# A nanobody against a Halobacteriales polyketide cyclase/dehydrase

The starting design is a nanobody (VHH) that lies along a helix of its target, a Halobacteriales protein of the polyketide cyclase/dehydrase and lipid transport family. Nothing here is measured in a lab: every structure is computed, and every effect is judged from the predicted interface.

Target sequence: MRTVEVSRFVAAPPAAVGNAVTAESLVAFEGTFSVRDVEEREGEWLVAASARGLDASFRVTETDAGWRVEQAGGAGPFETLTTEVSWRAENEGARVTATSTVSLGLPIAAVTDRIAAWKRRGELERFLDALADAV

Starting design: QVQLQESGGGLVQAGGSLRLSCAASGSTYNIDWMGWYRQAPGKEREFVAAIMRRGSTLYADSVKGRFTISRDNAKNTVYLQMNSLKPEDTAVYYCAVTGFWSFRPDYWGQGTQVTVSS

The two are predicted to dock like this:
């Protein structure tokens, strides 16, 4: 299991960040998946997405500090993928933080641990860049 | 379903430079990152460097500052510029690629020998 965290200052008020962070954007802004459908169900959102012949689904829920995204059952090569996005006021804008935990459920050689963290950090940086551009 | 062809290996004196190339062909649109591993006689295969489609890079500590990885996405080709070579860099260098969301290589090249003489 590997956890990575990235953060970025966004020159927009926290309310604008909150409006731009949606069930769709939480999945789409990473740049890996295209969102095909978003369904709200019992206080959570189910996001159906696809990438290069891989279908995936994600369960999105609100948290006290922002949002949580989990890979839903039956999709993708991971045993678990959990991401939390939160933000707080900072100066005249907001500090947005994304934290992700990945588990493959397989024995991982030491080299794959560094590669997994490096790859996930890149995906979270793409998300934060896209968020900053959307506000 | 991806084929990898390495080139650019050879014999070089310590302090010298070599540039490795690896061209991927076949079903290449699913390639996420490309990279290099190496294996010296009697040792385990070790990671050298990798680069994502967007250009983010990762280096092993032993080569950081001396080696530079780059890629040409239009040609599906990854390059490894190896400067300030040391005898310890002597190994067979393997090109490796991964698919989407893979954390270890799905495909390997046949390897190219790099020999650094003192």
């Amino acid at each position: 299991m590997r956890t990575v965290e990235v953060s970025r200052f966004v020159a927009a008020p926290p309310a604008a960040v909150g409006n731009a962070v949606t069930a769709e954007s939480l999945v789409a802004f990473e740049g890996t998946f295209s969102v095909r459908d978003v369904e709200e169900r019992e206080g959570e959102w189910l996001v159906a997405a696809s990438a290069r012949g891989l279908d995936a689904s994600f369960r999105v829920t609100e948290t006290d500090a922002g949002w949580r995204v989990e890979q839903a059952g039956g999709a993708g090569p991971f045993e678990t993928l959990t991401t939390e996005v939160s933000w707080r006021a900072e100066n005249e804008g907001a500090r947005v933080t994304a934290t992700s935990t990945v588990s493959l459920g397989l024995p991982i050689a030491a080299v794959t641990d560094r590669i997994a963290a490096w790859k996930r950090r890149g995906e979270l940086e793409r998300f934060l860049d896209a968020l900053a551009d959307a506000v | 379903q991806v084929q990898l062809q390495e080139s650019g290996g050879g014999l070089v004196q310590a302090g010298g430079s070599l540039r490795l190339s690896c061209a991927a062909s076949g079903s290449t649109y699913n390639i996420d990152w490309m990279g290099w591993y190496r294996q010296a006689p009697g040792k385990e295969r070790e990671f050298v460097a990798a680069i994502m489609r967007r250009g983010s890079t990762l280096y092993a500590d032993s080569v950081k500052g001396r080696f530079t990885i780059s890629r040409d996405n239009a040609k599906n080709t990854v390059y490894l510029q190896m400067n300030s070579l040391k005898p310890e860099d002597t190994a067979v260098y393997y090109c490796a690629v991964t698919g989407f969301w893979s954390f270890r290589p799905d495909y390997w090249g046949q390897g190219t020998q790099v020999t650094v003489s003192s």

Numbering is sequential along each chain and follows no antibody scheme.

The binder's W33 in CDR1 and A50, M52, S56 and L58 in CDR2 gather around target W118 on the helix. In CDR3, F100, W101 and F103 reach toward neighbouring strands and loops. Binder D32 forms a salt bridge with target K119, while binder R53 and R54 sit near like charges, target R52 and R126 respectively. All substitutions below are in the binder.

## CDR3 and the neighbouring loops

The first design is S56→Y/F100→E/F103→T. S56 hydrogen bonds to target W118, F100 rests against target T32, A51 and L54, and F103 meets target F78, L104, A116 and K119. For this variant, the interface is predicted to bind far worse. No reliable placement on the target emerges. Losing two aromatic rings and crowding W118 could each contribute, but the effects cannot be separated.

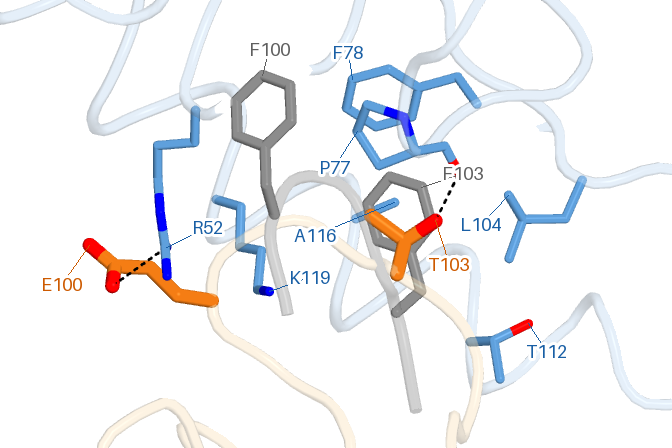
F103→T and F100→E, with old side chains in gray, new ones in orange and target residues, including R52, F78, L104 and K119, in blue. Throughout, dashed lines are the polar contacts of just the one model drawn; the text counts only contacts that most of the models share.

Y29→K/M52→Q/F100→D also starts from the original. Besides F100, it replaces Y29, which lies against target R52 and makes a backbone hydrogen bond to it, and M52, which touches target W118 and K119. Its predicted effect is to weaken binding greatly. Again the binder has no dependable position. Both designs put an acid at 100, a possible common cause, though neither isolates it.

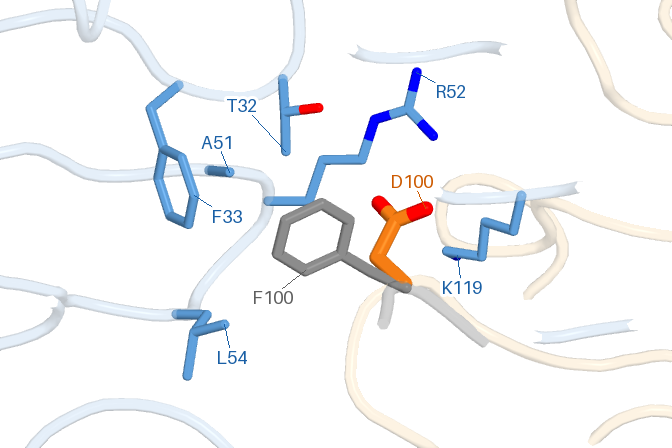
F100→D, laid onto the earlier pose, with target T32, F33, A51, R52, L54 and K119.

R53→G/G99→L/F100→R changes the arginine near target R52, a glycine that grazes target K119, and the same phenylalanine. This variant is expected to leave the binder better able to bind, and it becomes the best design so far. G53 makes no lasting contact, and R100 hydrogen bonds to the backbone of target G31, despite lying near target R126. The backbones of L99, R100 and S102 all bond to target K119. Binder W101 trades target F33 and P77 for A51 and R52. Relieved repulsion at 53 and the new hydrogen bonds are plausible reasons, but the credit belongs to the group.

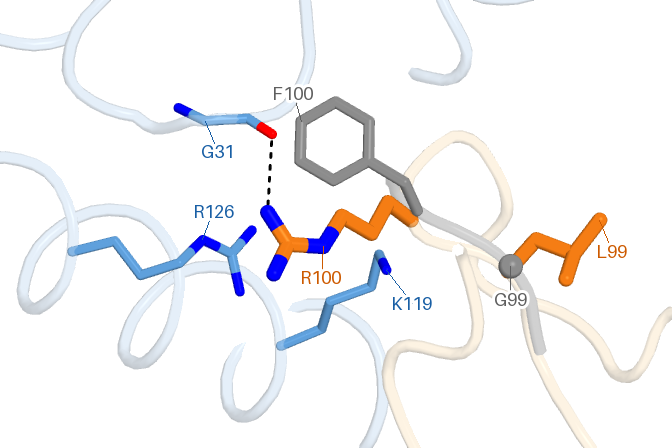
F100→R and G99→L, with the old binder laid onto the new pose, beside target G31, K119 and R126.

## Backbone contacts with the helix

Y59→Q replaces a residue that bonds to target R114 through its backbone. The modelled interface binds about as well, and the substitution is not kept. Q59 makes the same bond, which probably explains the tolerance. Elsewhere, L99 loses its bond to target K119 at no evident cost.

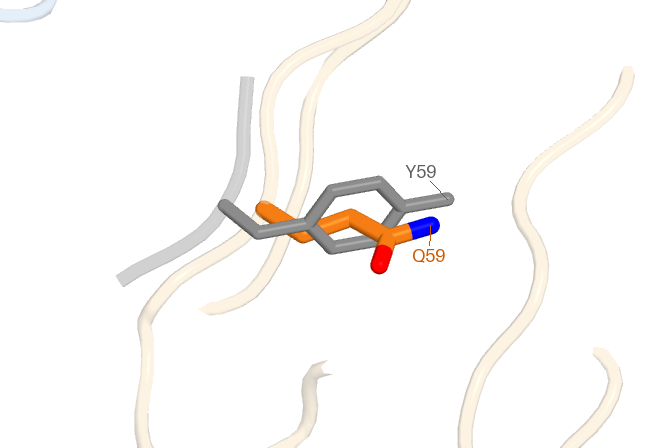
Y59→Q, with no target residue near enough to draw.

S102→E alters a CDR3 residue whose backbone bonds to target K119. Predicted binding stays much as it is, so serine remains. The bond persists, and the glutamate finds no charged partner, suggesting that this side chain contributes little.

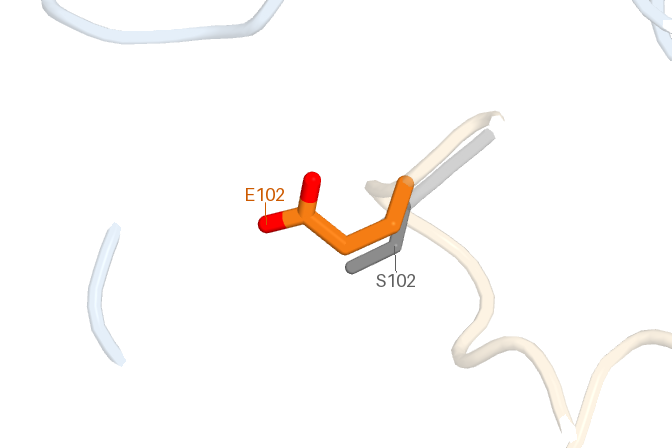
S102→E, with no target residue within drawing range.

## Around target W118

L58→G removes a side chain that touches target R114, I115 and W118. The variant is expected to be far less able to bind, and it is discarded. The model can no longer place the binder with confidence. Leucine likely supplies essential nonpolar cover for this part of the helix, and glycine may also loosen the binder's backbone.

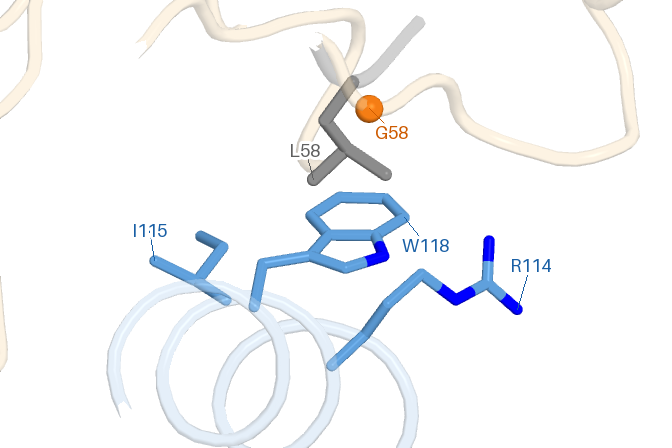
L58→G beside target R114, I115 and W118.

In A50→R/S56→A/F103→K, the first two positions contact target W118, while F103 now lies against target P77, L104 and K119. The computed interface binds far worse, and the best design so far stands. No trustworthy pose results. Arginine may not fit in the space of A50, alanine cannot make the serine's side-chain hydrogen bond, and lysine brings charge to a largely nonpolar patch. Any of these could be responsible.

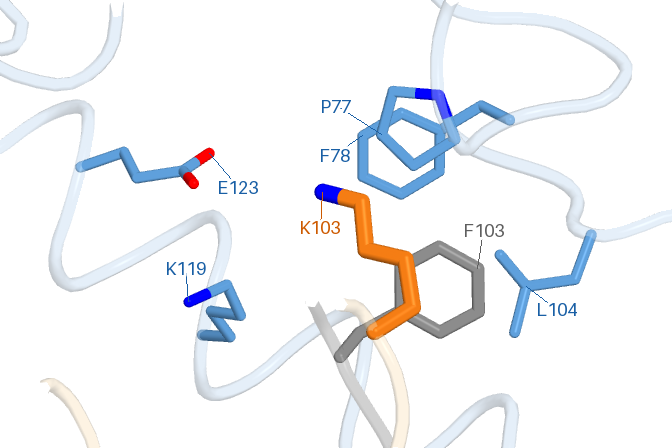
F103→K, laid onto the earlier pose, with target P77, F78, L104, K119 and E123.

W33→H shrinks the ring that meets target I115 and W118. The substitution is predicted to strengthen binding and is carried forward. H33 keeps contact with W118 but leaves I115. Binder D32 now touches target K119 without a salt bridge, and L99 and S102 lose their bonds to that lysine. These contacts do not explain the gain; perhaps tryptophan is too bulky here.

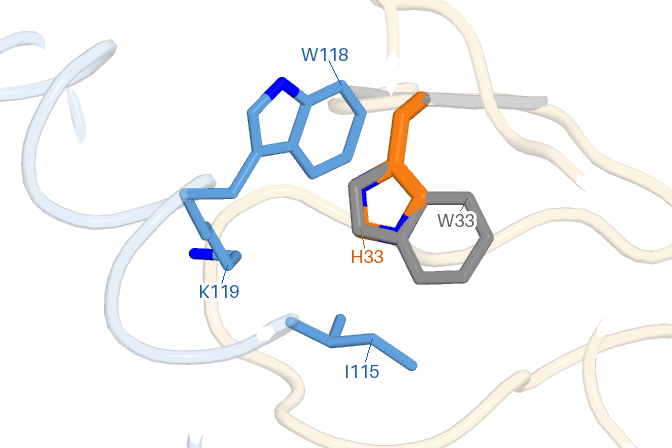
W33→H with target I115, W118 and K119.

## The P77–F78 loop and the helix near R126

F103→H replaces a ring that, in the current pose, rests against target P77, F78 and L104. This variant is expected to be better able to bind, and it becomes the best design so far. Histidine keeps P77 and F78, gives up L104, and binder S102 regains its backbone bond to target K119. A smaller, more polar ring may let CDR3 settle more comfortably against the helix.

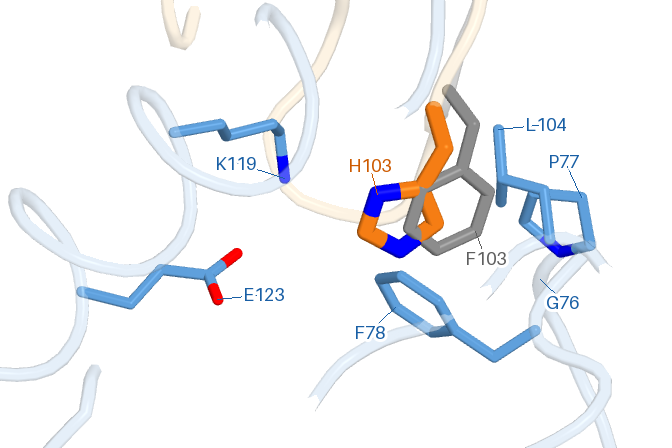
F103→H with target G76, P77, F78, L104, K119 and E123.

M52→R/R54→S/H103→Y touches three sites. M52 lies over target W118, K119 and G122, R54 now leans on target R126 and pairs with D129, and H103 meets target P77 and F78. The predicted interface binds about the same, and the set is not adopted. The binder's new R52 bonds to the backbone of target W118 and forms a salt bridge with target E125. Y103 extends its reach and hydrogen bonds to target E123, while S54 falls out of contact. Gains and losses may cancel.

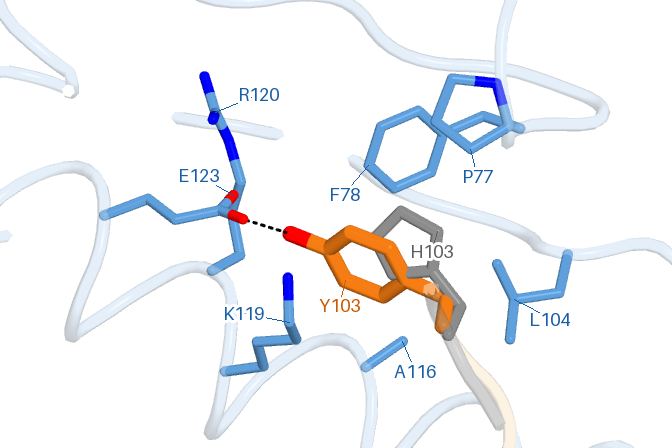
H103→Y with target P77, F78, L104, A116, K119, R120 and E123.

R54→Q/Y59→F/R100→D replaces the partner of target D129, the residue bonded to target R114, and the arginine that reaches target G31 and R126. Together they are predicted to weaken binding sharply, and they are dropped. Q54 only skims target G122 and R126. F59 keeps its backbone bond, as does D100 with target K119, but the G31 bond and the S102 bond to K119 disappear. Since position 59 tolerates glutamine, losing the two arginines is the likelier cause.

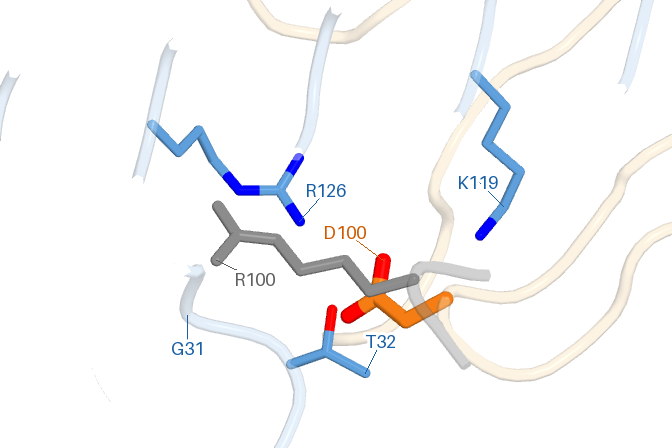
R100→D with target G31, T32, K119 and R126.

## CDR1 and CDR2 along the helix

H33→L replaces the histidine, now touching target W118 and K119. The variant is expected to be about as able to bind, so histidine stays. Leucine adds target I115, and the pose shifts: binder D32 moves its salt bridge from target R126 to K119, and M52 leaves target K119 and G122. Two chemically different residues thus fare alike, which suggests that being smaller than tryptophan is what matters.

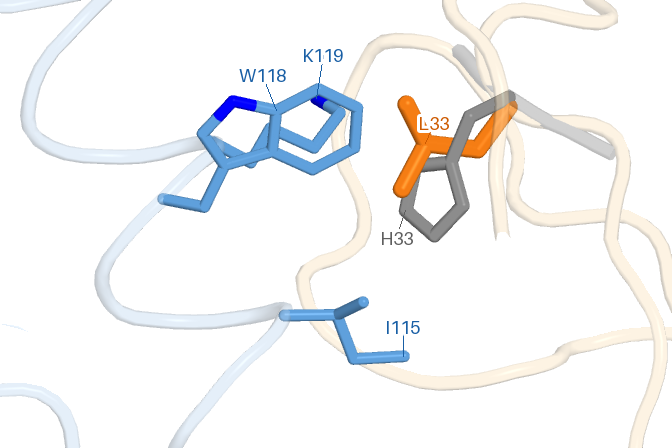
H33→L, with the old binder laid onto the new pose, beside target I115, W118 and K119.

R54→L/L99→P/S102→R again replaces the arginine at target R126 and D129, along with L99, which only brushes target K119, and S102, whose backbone bonds to it. The modelled interface binds far worse, and the set is not kept. The new leucine at 54 loses touch with the target, while positions 99 and 102 keep their contacts. The missing salt bridge may matter, as may proline's restriction of CDR3, but neither is tested alone.

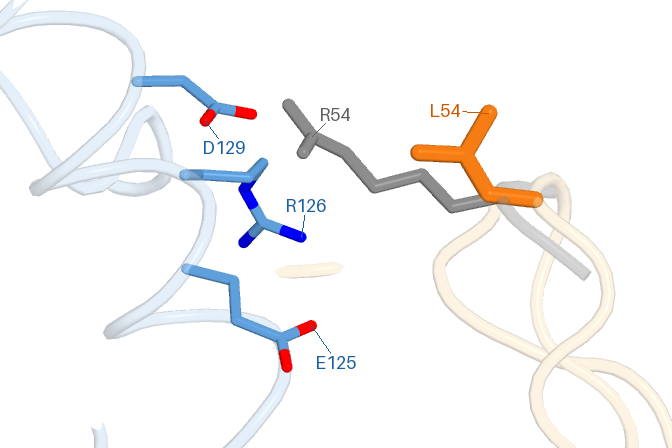
R54→L with target E125, R126 and D129.

I51→S changes a residue in only marginal contact with target W118. Its predicted effect is to weaken binding, so isoleucine stays. Serine is equally marginal, and binder S102 loses its bond to target K119. The direct contacts explain little. This isoleucine usually points into a nanobody's core, so it may support the shape of CDR2.

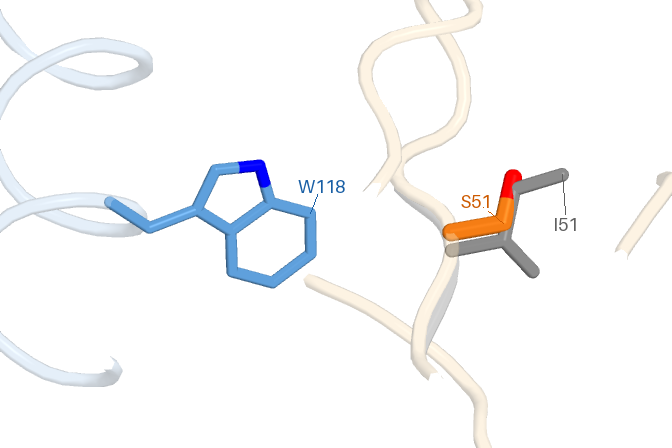
I51→S near target W118.

Y59→P returns to the backbone contact with target R114. The variant is expected to leave the binder about as able to bind, and it is not adopted. The bond survives even with proline, which has no backbone NH, pointing to the carbonyl as the partner.

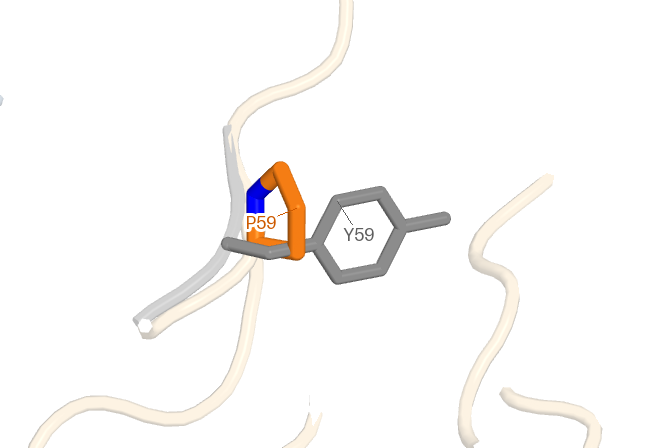
Y59→P, with no target residue close enough to appear.

M52→F puts a rigid ring where methionine spans target W118, K119 and G122. The interface is predicted to bind far worse, and methionine is retained. F52 keeps W118 and K119 but loses G122. Binder H33 and A50 both lose W118, and H33 also loses K119. The ring probably holds its neighbours off the helix, whereas the flexible chains of methionine and arginine can lie along it.

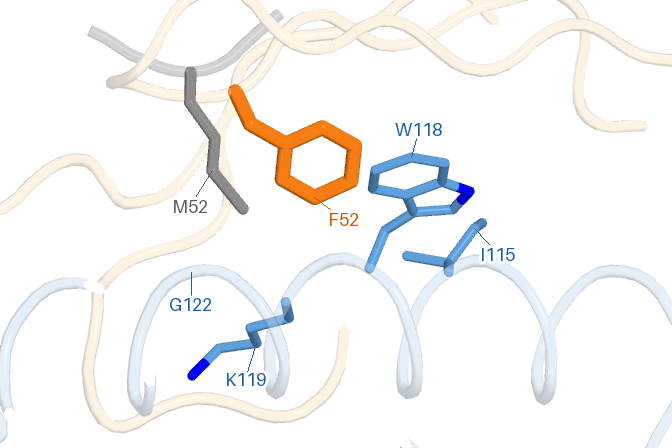
M52→F with target I115, W118, K119 and G122.

T57→A trims a residue whose backbone bonds to target W118. Computed binding is essentially unchanged, and threonine stays. A57 only grazes W118, and S56 no longer rests against it, while binder F47 gains target V111 and H103 gains target L104. The lost bond appears to be dispensable or offset.

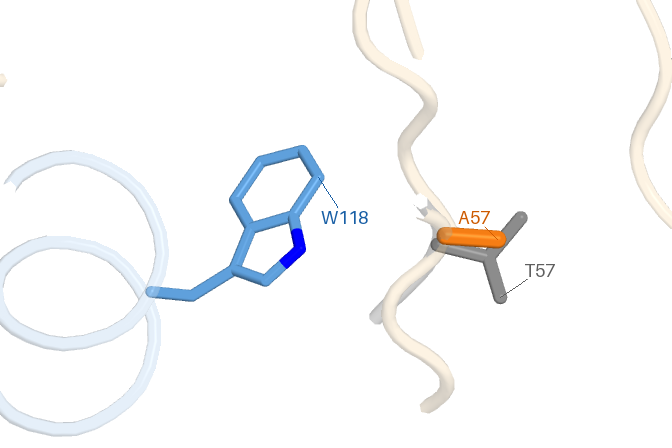
T57→A beside target W118.

## The complete interface

The best design overall carries W33→H/R53→G/G99→L/F100→R/F103→H. It is predicted to bind far better than the starting design, with a confidently modelled interface.

Final design: QVQLQESGGGLVQAGGSLRLSCAASGSTYNIDHMGWYRQAPGKEREFVAAIMGRGSTLYADSVKGRFTISRDNAKNTVYLQMNSLKPEDTAVYYCAVTLRWSHRPDYWGQGTQVTVSS

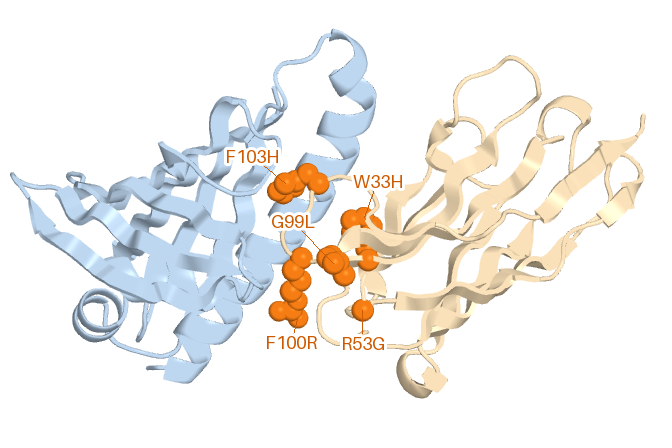
The final complex, with the target in pale blue, the binder in pale orange and the side chains that differ from the start as orange spheres.

The predictions favor a close fit around target W118. Binder L58 and M52 have the clearest support: a nonpolar side chain at 58 covers target R114, I115 and W118, and a long, flexible one at 52 runs toward target G122. Position 33 does better with histidine, or comparably leucine, than with tryptophan. I51 is worth keeping despite its slight contact. The small A50 and hydrogen-bonding S56 also belong to this cluster, though neither is changed alone.

In CDR3, the predictions favor histidine over phenylalanine at 103, against target P77 and F78. W101, never substituted, covers target F33, A51, R52 and L54. R100 reaches target G31 and R54 pairs with target D129, but the evidence for both arginines, as for G53 and L99, comes only from combined substitutions. Positions 59 and 102, which bond through their backbones, tolerate their single substitutions, as does 57.

The predictions argue against glycine at 58, phenylalanine at 52 and serine at 51. Acids at 100 also warrant caution: every design carrying one is predicted to bind far worse, though always alongside other changes.